The target is glutathione S-transferase from Pseudomonadota.

Target sequence: MIDLYYAPTPNGHKITLFLEEAELAYRLIRVDIGKGEQFHPQFLAISPNNKVPAIVDHMPADGGAPLSVFESGAILLYLAEKSGKLLSGELRERYVTLQWLFWQVGGLGPMLGQNQHFSHSAPQTVPYAIERFQVETQRLYGVLNQRLGCSPWLGGDHYSIADIAAWPWGELPCPTAYRSGELSGGAQLV

Starting binder: QEDLQRLMKAIARKYRDAFRKAMPPIRVSKSGGSSSGAVLAPFSFFFRISRRMSKDMEELLEEEQ

In silico complex, binder last:
């Protein structure tokens, strides 16, 4: 049984997406960020960085005490190893996937978060910060676009935790039809 | 509550399915020697799916409080 400490954020969605793909049994435990629940001592005990997501695995493979993991990338890696799904055991393919996983958690996610903050959420307009993070966002999407032009999946020849990590953060318009304000509306949500 | 868990998991499953439908077309070097012209889905749809999942989950959580 996996307890998922969750809020409805792109990083939280990585973990629910994985758990549904792997068909792992889990329970969602809401952490209300708006009420500051991420700072409660019982949450800090499993997530000292005071952020969601975090998990507790009550049945770790070593048969020991419940195991907590924070950081969405580490959680995806842990769950992939536990389930044997969405991460290759082969050295070379495994590390192609892992380098793109870490690219997402160390680059794409944080920089897009800052871009969102300064472009839309900040209480003041800070033109240098807006430009800085827009330029970095475009650079990161350029890297992603080039990668998906020469690889079937972000993490290599197979669908993997690298793709799961990137999906909630992905917005990549068609290069020939890129226009501000118009993204393809063809995706169907079921 | 158990009903809340069930509803949250239903939302998670709905959006897992939406992500799978938006996945890039299979880039096949098929056995049989002909590749179908797989069309890459624009990655932009994933951000919309993620935002919709967040909204649906937030609405559920507000209604259940």
């Amino acid at each position: 049984m996996i307890d998922l400490y969750y809020a409805p954020t792109p990083n939280g969605h990585k973990i629910t997406l994985f758990l549904e793909e792997a068909e792992l049994a889990y329970r969602l435990i809401r952490v209300d960020i708006g009420k500051g629940e991420q700072f409660h001592p019982q949450f800090l005990a499993i997530s000292p960085n005071n952020k969601v997501p975090a998990i507790v695995d009550h049945m770790p493979a070593d048969g020991g005490a419940p195991l907590s993991v924070f950081e969405s990338g580490a959680i995806l890696l842990y769950l992939a190893e536990k389930s044997g799904k969405l991460l290759s055991g082969e050295l070379r393919e495994r590390y192609v996937t892992l380098q793109w996983l870490f690219w997402q958690v160390g680059g794409l996610g944080p920089m897009l978060g800052q871009n969102q903050h300064f472009s839309h959420s900040a209480p003041q307009t800070v033109p240098y910060a807006i430009e800085r993070f827009q330029v970095e966002t475009q650079r990161l999407y350029g890297v992603l676009n080039q990668r998906l032009g020469c690889s079937p999946w972000l993490g290599g020849d197979h669908y993997s935790i690298a793709d799961i990590a990137a999906w909630p953060w992905g917005e990549l318009p068609c290069p020939t039809a890129y226009r501000s304000g118009e993204l393809s509306g063809g995706a169907q949500l079921v | 509550q158990e009903d809340l868990q069930r509803l949250m998991k239903a939302i998670a499953r709905k959006y897992r399915d939406a992500f799978r439908k938006a996945m890039p077309p299979i880039r096949v070097s098929k056995s049989g020697g002909s590749s179908s012209g797989a069309v890459l889905a624009p990655f932009s749809f994933f951000f919309r799916i993620s935002r919709r999942m967040s909204k649906d989950m937030e609405e559920l959580l507000e209604e259940e409080q």

All structures and binding effects here are computed rather than measured, and may be mistaken.

Trial 1. Do Y15R and F47W give the binder better predicted affinity than the starting design, our first reference?

Prediction: No, far poorer affinity. Binder Tyr15 has no stable contact, while Phe47 rests on target Gly170 and Glu171. Tryptophan may crowd that loop, but the variant cannot be placed reliably, so the cause is uncertain.

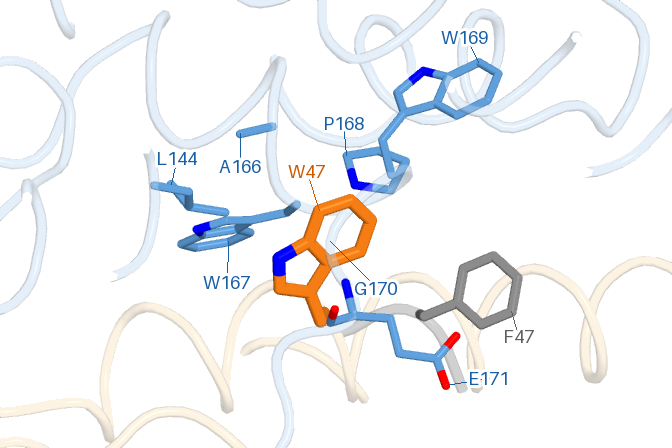
F47W overlaid on the earlier pose near target Gly170 and Glu171, with the old side chain gray, the new orange and the target blue. In every panel, a dashed line is a polar contact in that particular model; a bond that most other predictions lack is treated as absent in the text.

Trial 2. Does modelled binding rise after V39F and L61W?

Prediction: Yes, it rises, and this variant becomes the reference. In the binder's second helix, Phe39 reaches target Leu148 and Gly149, where valine had no lasting contact. Trp61 keeps leucine's contact with target Arg30 and adds Tyr6 and Pro8. Both larger rings plausibly bury more nonpolar surface, though the binder also shifts and neither swap is tested alone.

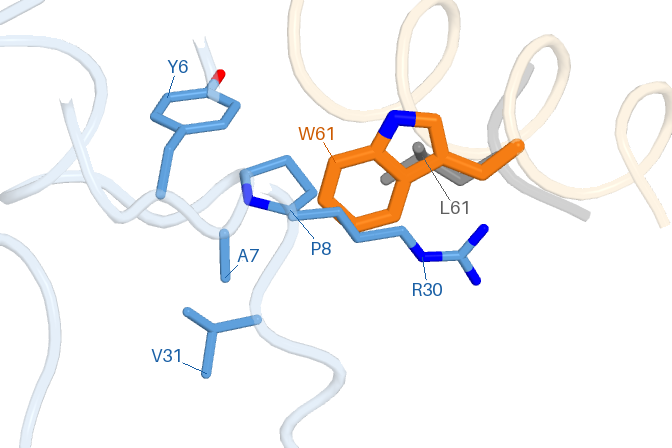
L61W beside target Tyr6, Pro8 and Arg30.

Trial 3. Is the R51Q, E58Q variant worth synthesizing for tighter expected binding?

Prediction: Probably not; binding looks unchanged, and the reference stays. Neither arginine nor glutamine at binder position 51 holds the target. Gln58 only grazes target Pro8, which Glu58 lay against, while binder Trp61 picks up target Ala7.

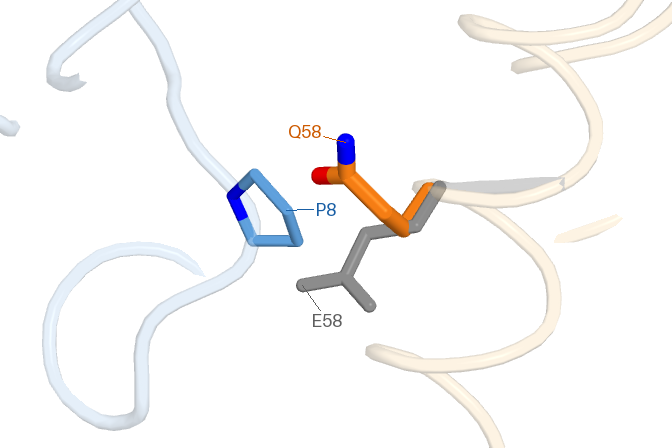
E58Q beside target Pro8.

Trial 4. Do A12S and F47L disrupt the computed association?

Prediction: Yes, association weakens, so both are dropped. Binder Ser12 touches target Glu20 as alanine did. Leu47 keeps phenylalanine's contact with target Glu171 and adds Gly170. The binder shifts, but these contacts do not explain the loss.

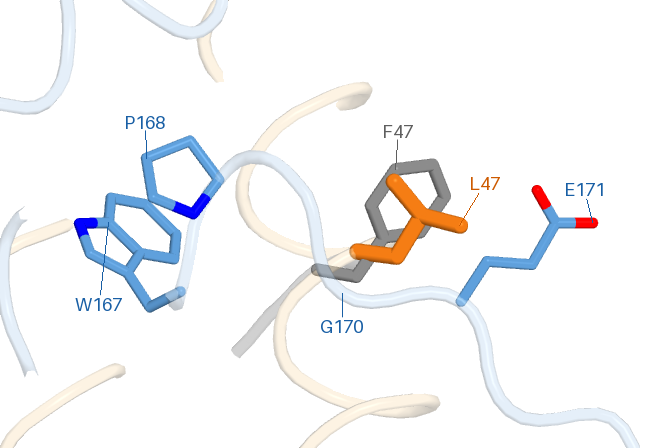
F47L near target Gly170 and Glu171.

Trial 5. Can F19Y and R20K be regarded as beneficial for predicted engagement?

Prediction: No, they are inconsequential and are not kept. Binder Tyr19 retains the ring's contacts with target Leu17 and Trp167 but loses Tyr159. Lys20 preserves arginine's salt bridge to target Glu21. Conserving the ring and the charge seems sufficient, despite some repositioning.

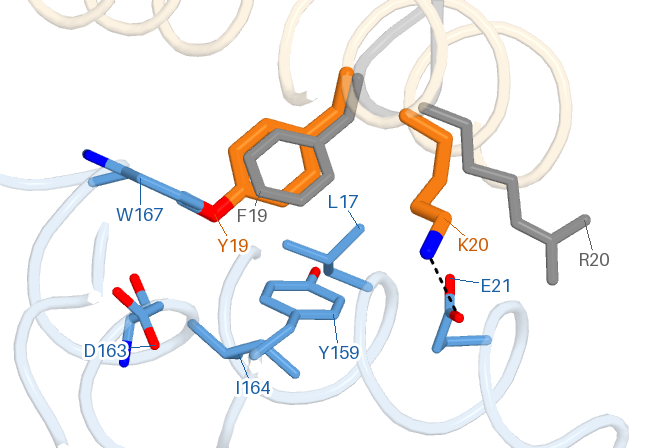
F19Y and R20K near target Leu17, Glu21 and Trp167.

Trial 6. Do S44L and W61E give better computed affinity than the reference has?

Prediction: No, far poorer affinity. Binder Ser44 only brushes target Gly170, whereas Leu44 reaches Leu172 and Tyr178. Glu61 forms a salt bridge with target Arg30 but gives up tryptophan's contacts with Tyr6 and Pro8, and the binder moves. A charge pair may be a poor substitute for that aromatic cover, although Leu44 could also contribute.

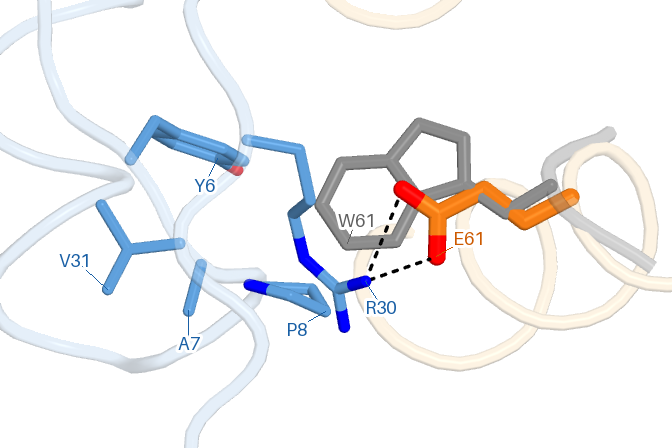
W61E near target Tyr6, Pro8 and Arg30.

Trial 7. Does predicted binding rise after Q5L and F46L?

Prediction: No, it falls sharply, and no dependable complex emerges. In the reference, binder Gln5 lies against target Arg27 and Leu28, hydrogen-bonding to the latter's backbone, while Phe46 meets target Trp167. Leucine supplies neither a polar group nor a ring, and either loss could matter.

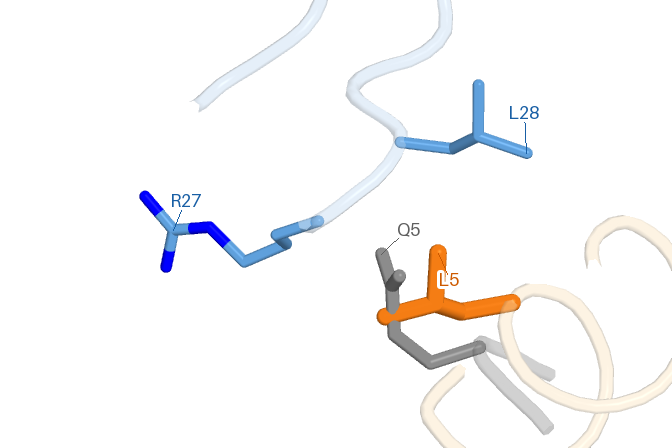
Q5L near target Arg27 and Leu28.

Trial 8. Is the F47G, E62D variant worth synthesizing for tighter expected binding?

Prediction: Yes, likely worth it, and it becomes the reference. Binder Phe47 presses on target Glu171, whereas Gly47 just skims Trp167, Gly170 and Glu171. Binder position 62 has no stable contact before or after. Less bulk may suit this target loop, though glycine's contribution is not isolated.

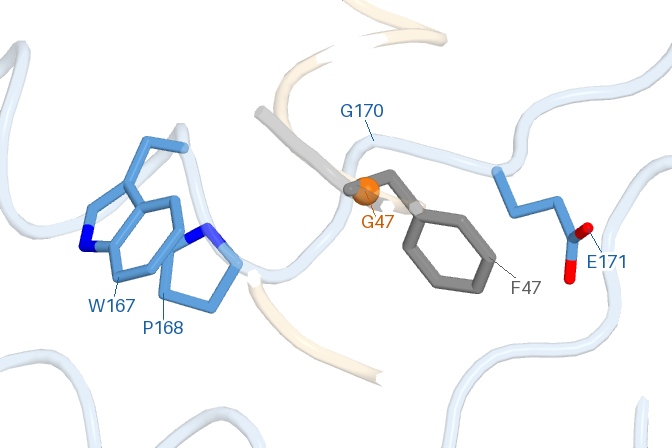
F47G beside target Trp167, Gly170 and Glu171.

Trial 9. Do R13Y and R51Q disrupt the modelled association?

Prediction: Yes, severely, leaving the binder's position uncertain. In the current reference, binder Arg13 and Arg51 form salt bridges with target Glu20 and Glu171, respectively, and both charges are removed. R51Q looks tolerable in trial 3, but there Arg51 has no bridge to lose.

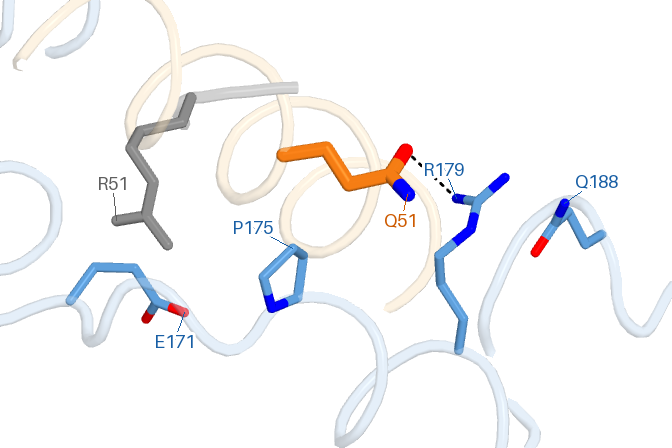
R51Q with target Glu171, Pro175 and Arg179.

Trial 10. Can R13N and R51E be regarded as beneficial for computed engagement?

Prediction: No, they are highly detrimental, and the variant docks unreliably. The same two salt bridges are at stake. Binder Asn13 is short and neutral, while Glu51 may repel target Glu171.

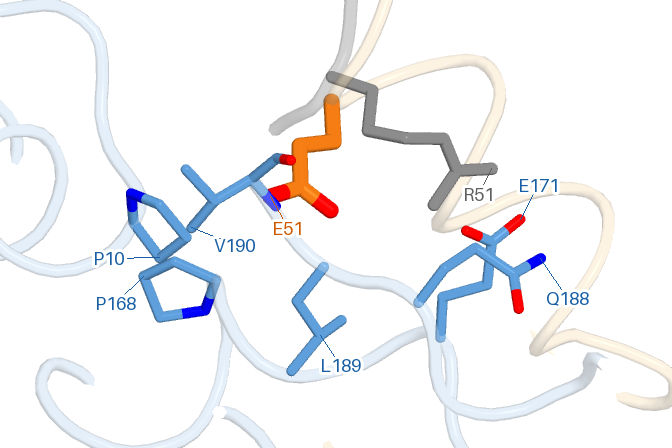
R51E overlaid on the earlier pose near target Pro168 and Glu171.

Trial 11. Do R13Y and L40M give better predicted affinity than the reference has?

Prediction: No, far poorer affinity, with no trustworthy placement. Binder Leu40 normally touches target Asn145, and methionine might fit differently. Arg51 is intact this time, so suspicion grows that losing the binder's Arg13 bridge to target Glu20 is costly.

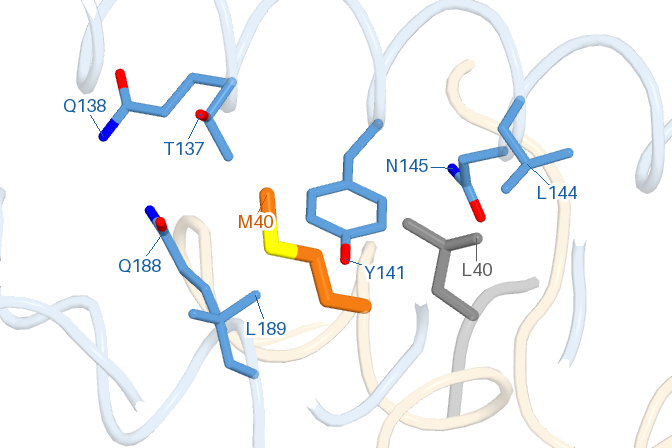
L40M near target Tyr141, Leu144 and Asn145.

Trial 12. Does computed binding rise after R16L and S44R?

Prediction: Yes, it rises, and both swaps enter the reference. In the binder's first helix, Leu16 meets target Leu17, Glu20 and Glu21 just as arginine did, suggesting that nonpolar packing suffices here. Arg44 loses serine's faint touch on target Gly170. As the binder shifts, its Arg13 gains a hydrogen bond to the target's Glu20 backbone, and its Arg20 and Met23 reach target Trp167. These gains may outweigh packing lost by binder Phe19, Ile26 and Ile49.

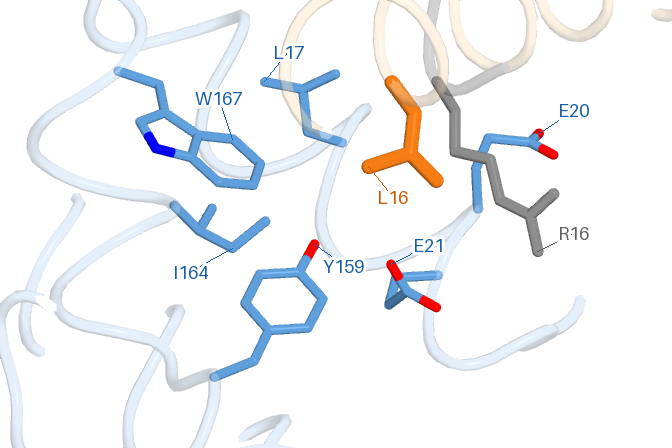
R16L beside target Leu17, Glu20 and Glu21.

Trial 13. Is the Y15R, R20Y variant worth synthesizing for tighter expected binding?

Prediction: No, it probably binds far worse, and its placement is unresolved. Binder Arg20 pairs with target Glu21 and lies against Tyr159 and Trp167; tyrosine cannot keep that salt bridge. Binder Tyr15 merely grazes target Leu17, yet Y15R also features in trial 1's loss and may share the blame.

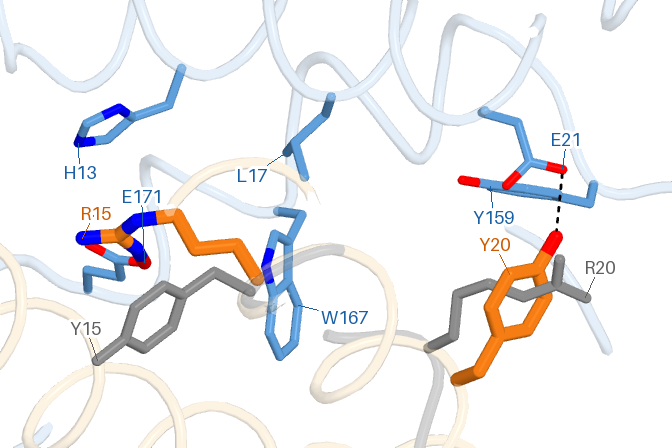
R20Y and Y15R with target Leu17, Glu21, Tyr159 and Trp167.

Trial 14. Do L40S and F43A disrupt the predicted association?

Prediction: Yes, severely, and no convincing complex forms. Binder Leu40 rests on target Asn145, and Phe43 on target Leu144 and Leu148. Shrinking both probably strips away much of the packing against this target helix.

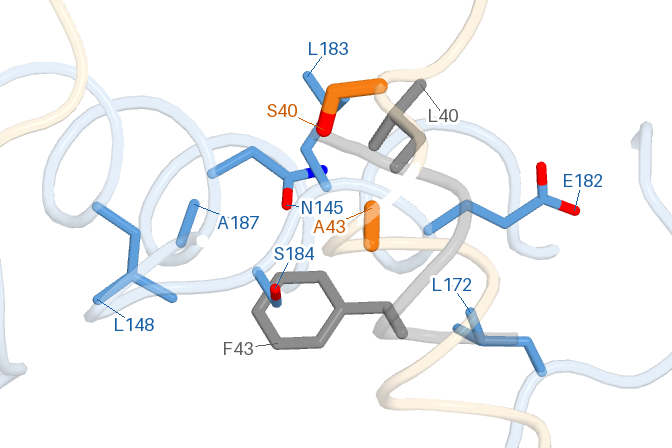
F43A and L40S with target Asn145 and Leu148.

Trial 15. Can F19H and R27E be regarded as beneficial for modelled engagement?

Prediction: No, they are highly detrimental, and the new contacts cannot be read reliably. Binder Phe19 sits against target Leu17 and Trp167, a nonpolar patch that may suit histidine poorly. Arg27, in the binder's loop, has no stable partner, though reversing its charge could still matter.

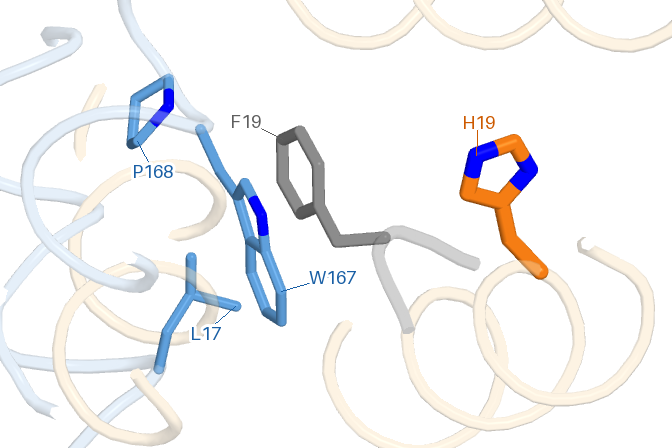
F19H overlaid on the earlier pose near target Leu17 and Trp167.

Trial 16. Do R13I and F43I give better computed affinity than the reference has?

Prediction: No, far poorer affinity. Binder Ile13 still touches target Glu20 but loses arginine's salt bridge and hydrogen bond. Ile43 keeps target Leu144, trades Leu148 for Tyr141, Gly170 and Glu171, and forms a backbone hydrogen bond with Glu171. These additions apparently fail to compensate.

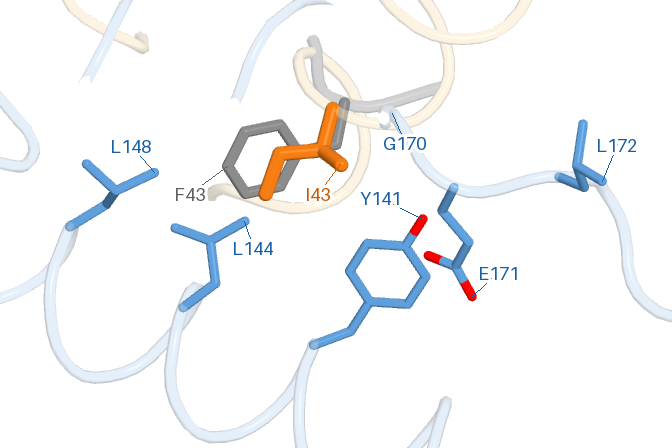
F43I among target Tyr141, Leu144, Leu148 and Glu171.

Trial 17. Does predicted binding rise after R13H and R44K?

Prediction: No, it falls sharply. Binder His13 hydrogen-bonds to target Glu20, but the salt bridge is gone. Lys44 gains a backbone hydrogen bond with target Gly170, where arginine had no stable contact, while binder Arg20 loses target Trp167. The missing charge at position 13 is again the likeliest cause.

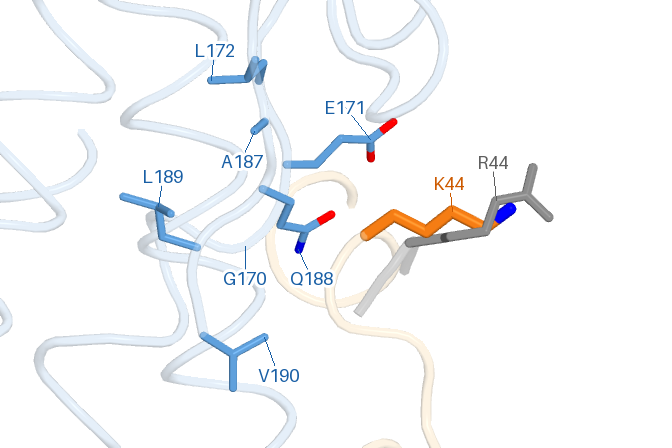
R44K near target Gly170, Glu171 and Leu172.

The best design comes from trial 12 and is predicted to bind far better than the start. It carries R16L, V39F, S44R, F47G, L61W and E62D.

Final sequence: QEDLQRLMKAIARKYLDAFRKAMPPIRVSKSGGSSSGAFLAPFRFFGRISRRMSKDMEELWDEEQ

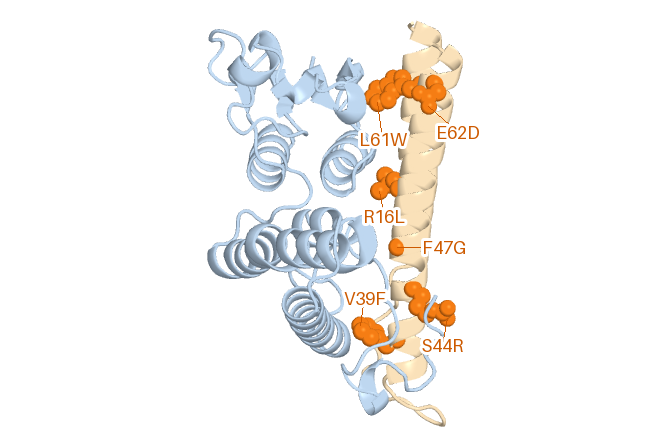
The final complex, with the target pale blue, the binder pale orange and side chains changed from the start as orange spheres.

On the binder's first helix, the predictions favor positive charges facing the target's acidic pair: Arg13 for Glu20, and Arg20, or perhaps lysine, for Glu21. Leucine suits position 16, an aromatic Phe19 covers target Leu17 and Trp167, and polar Gln5 bonds to the target's Leu28 backbone.

On the second helix, they favor large nonpolar side chains: Phe39, Leu40 and Phe43 along target Leu144 to Gly149, Phe46 against target Trp167, and Trp61 across target Tyr6, Pro8 and Arg30. Position 47 appears to prefer minimal bulk, and binder Asp62 forms a salt bridge with target Arg30 in the final model.

They disfavor replacing binder Arg13, removing the charge at 20, placing arginine at 15, or making the nonpolar anchors smaller or more polar. Because every trial pairs two swaps, each single-position preference remains an inference.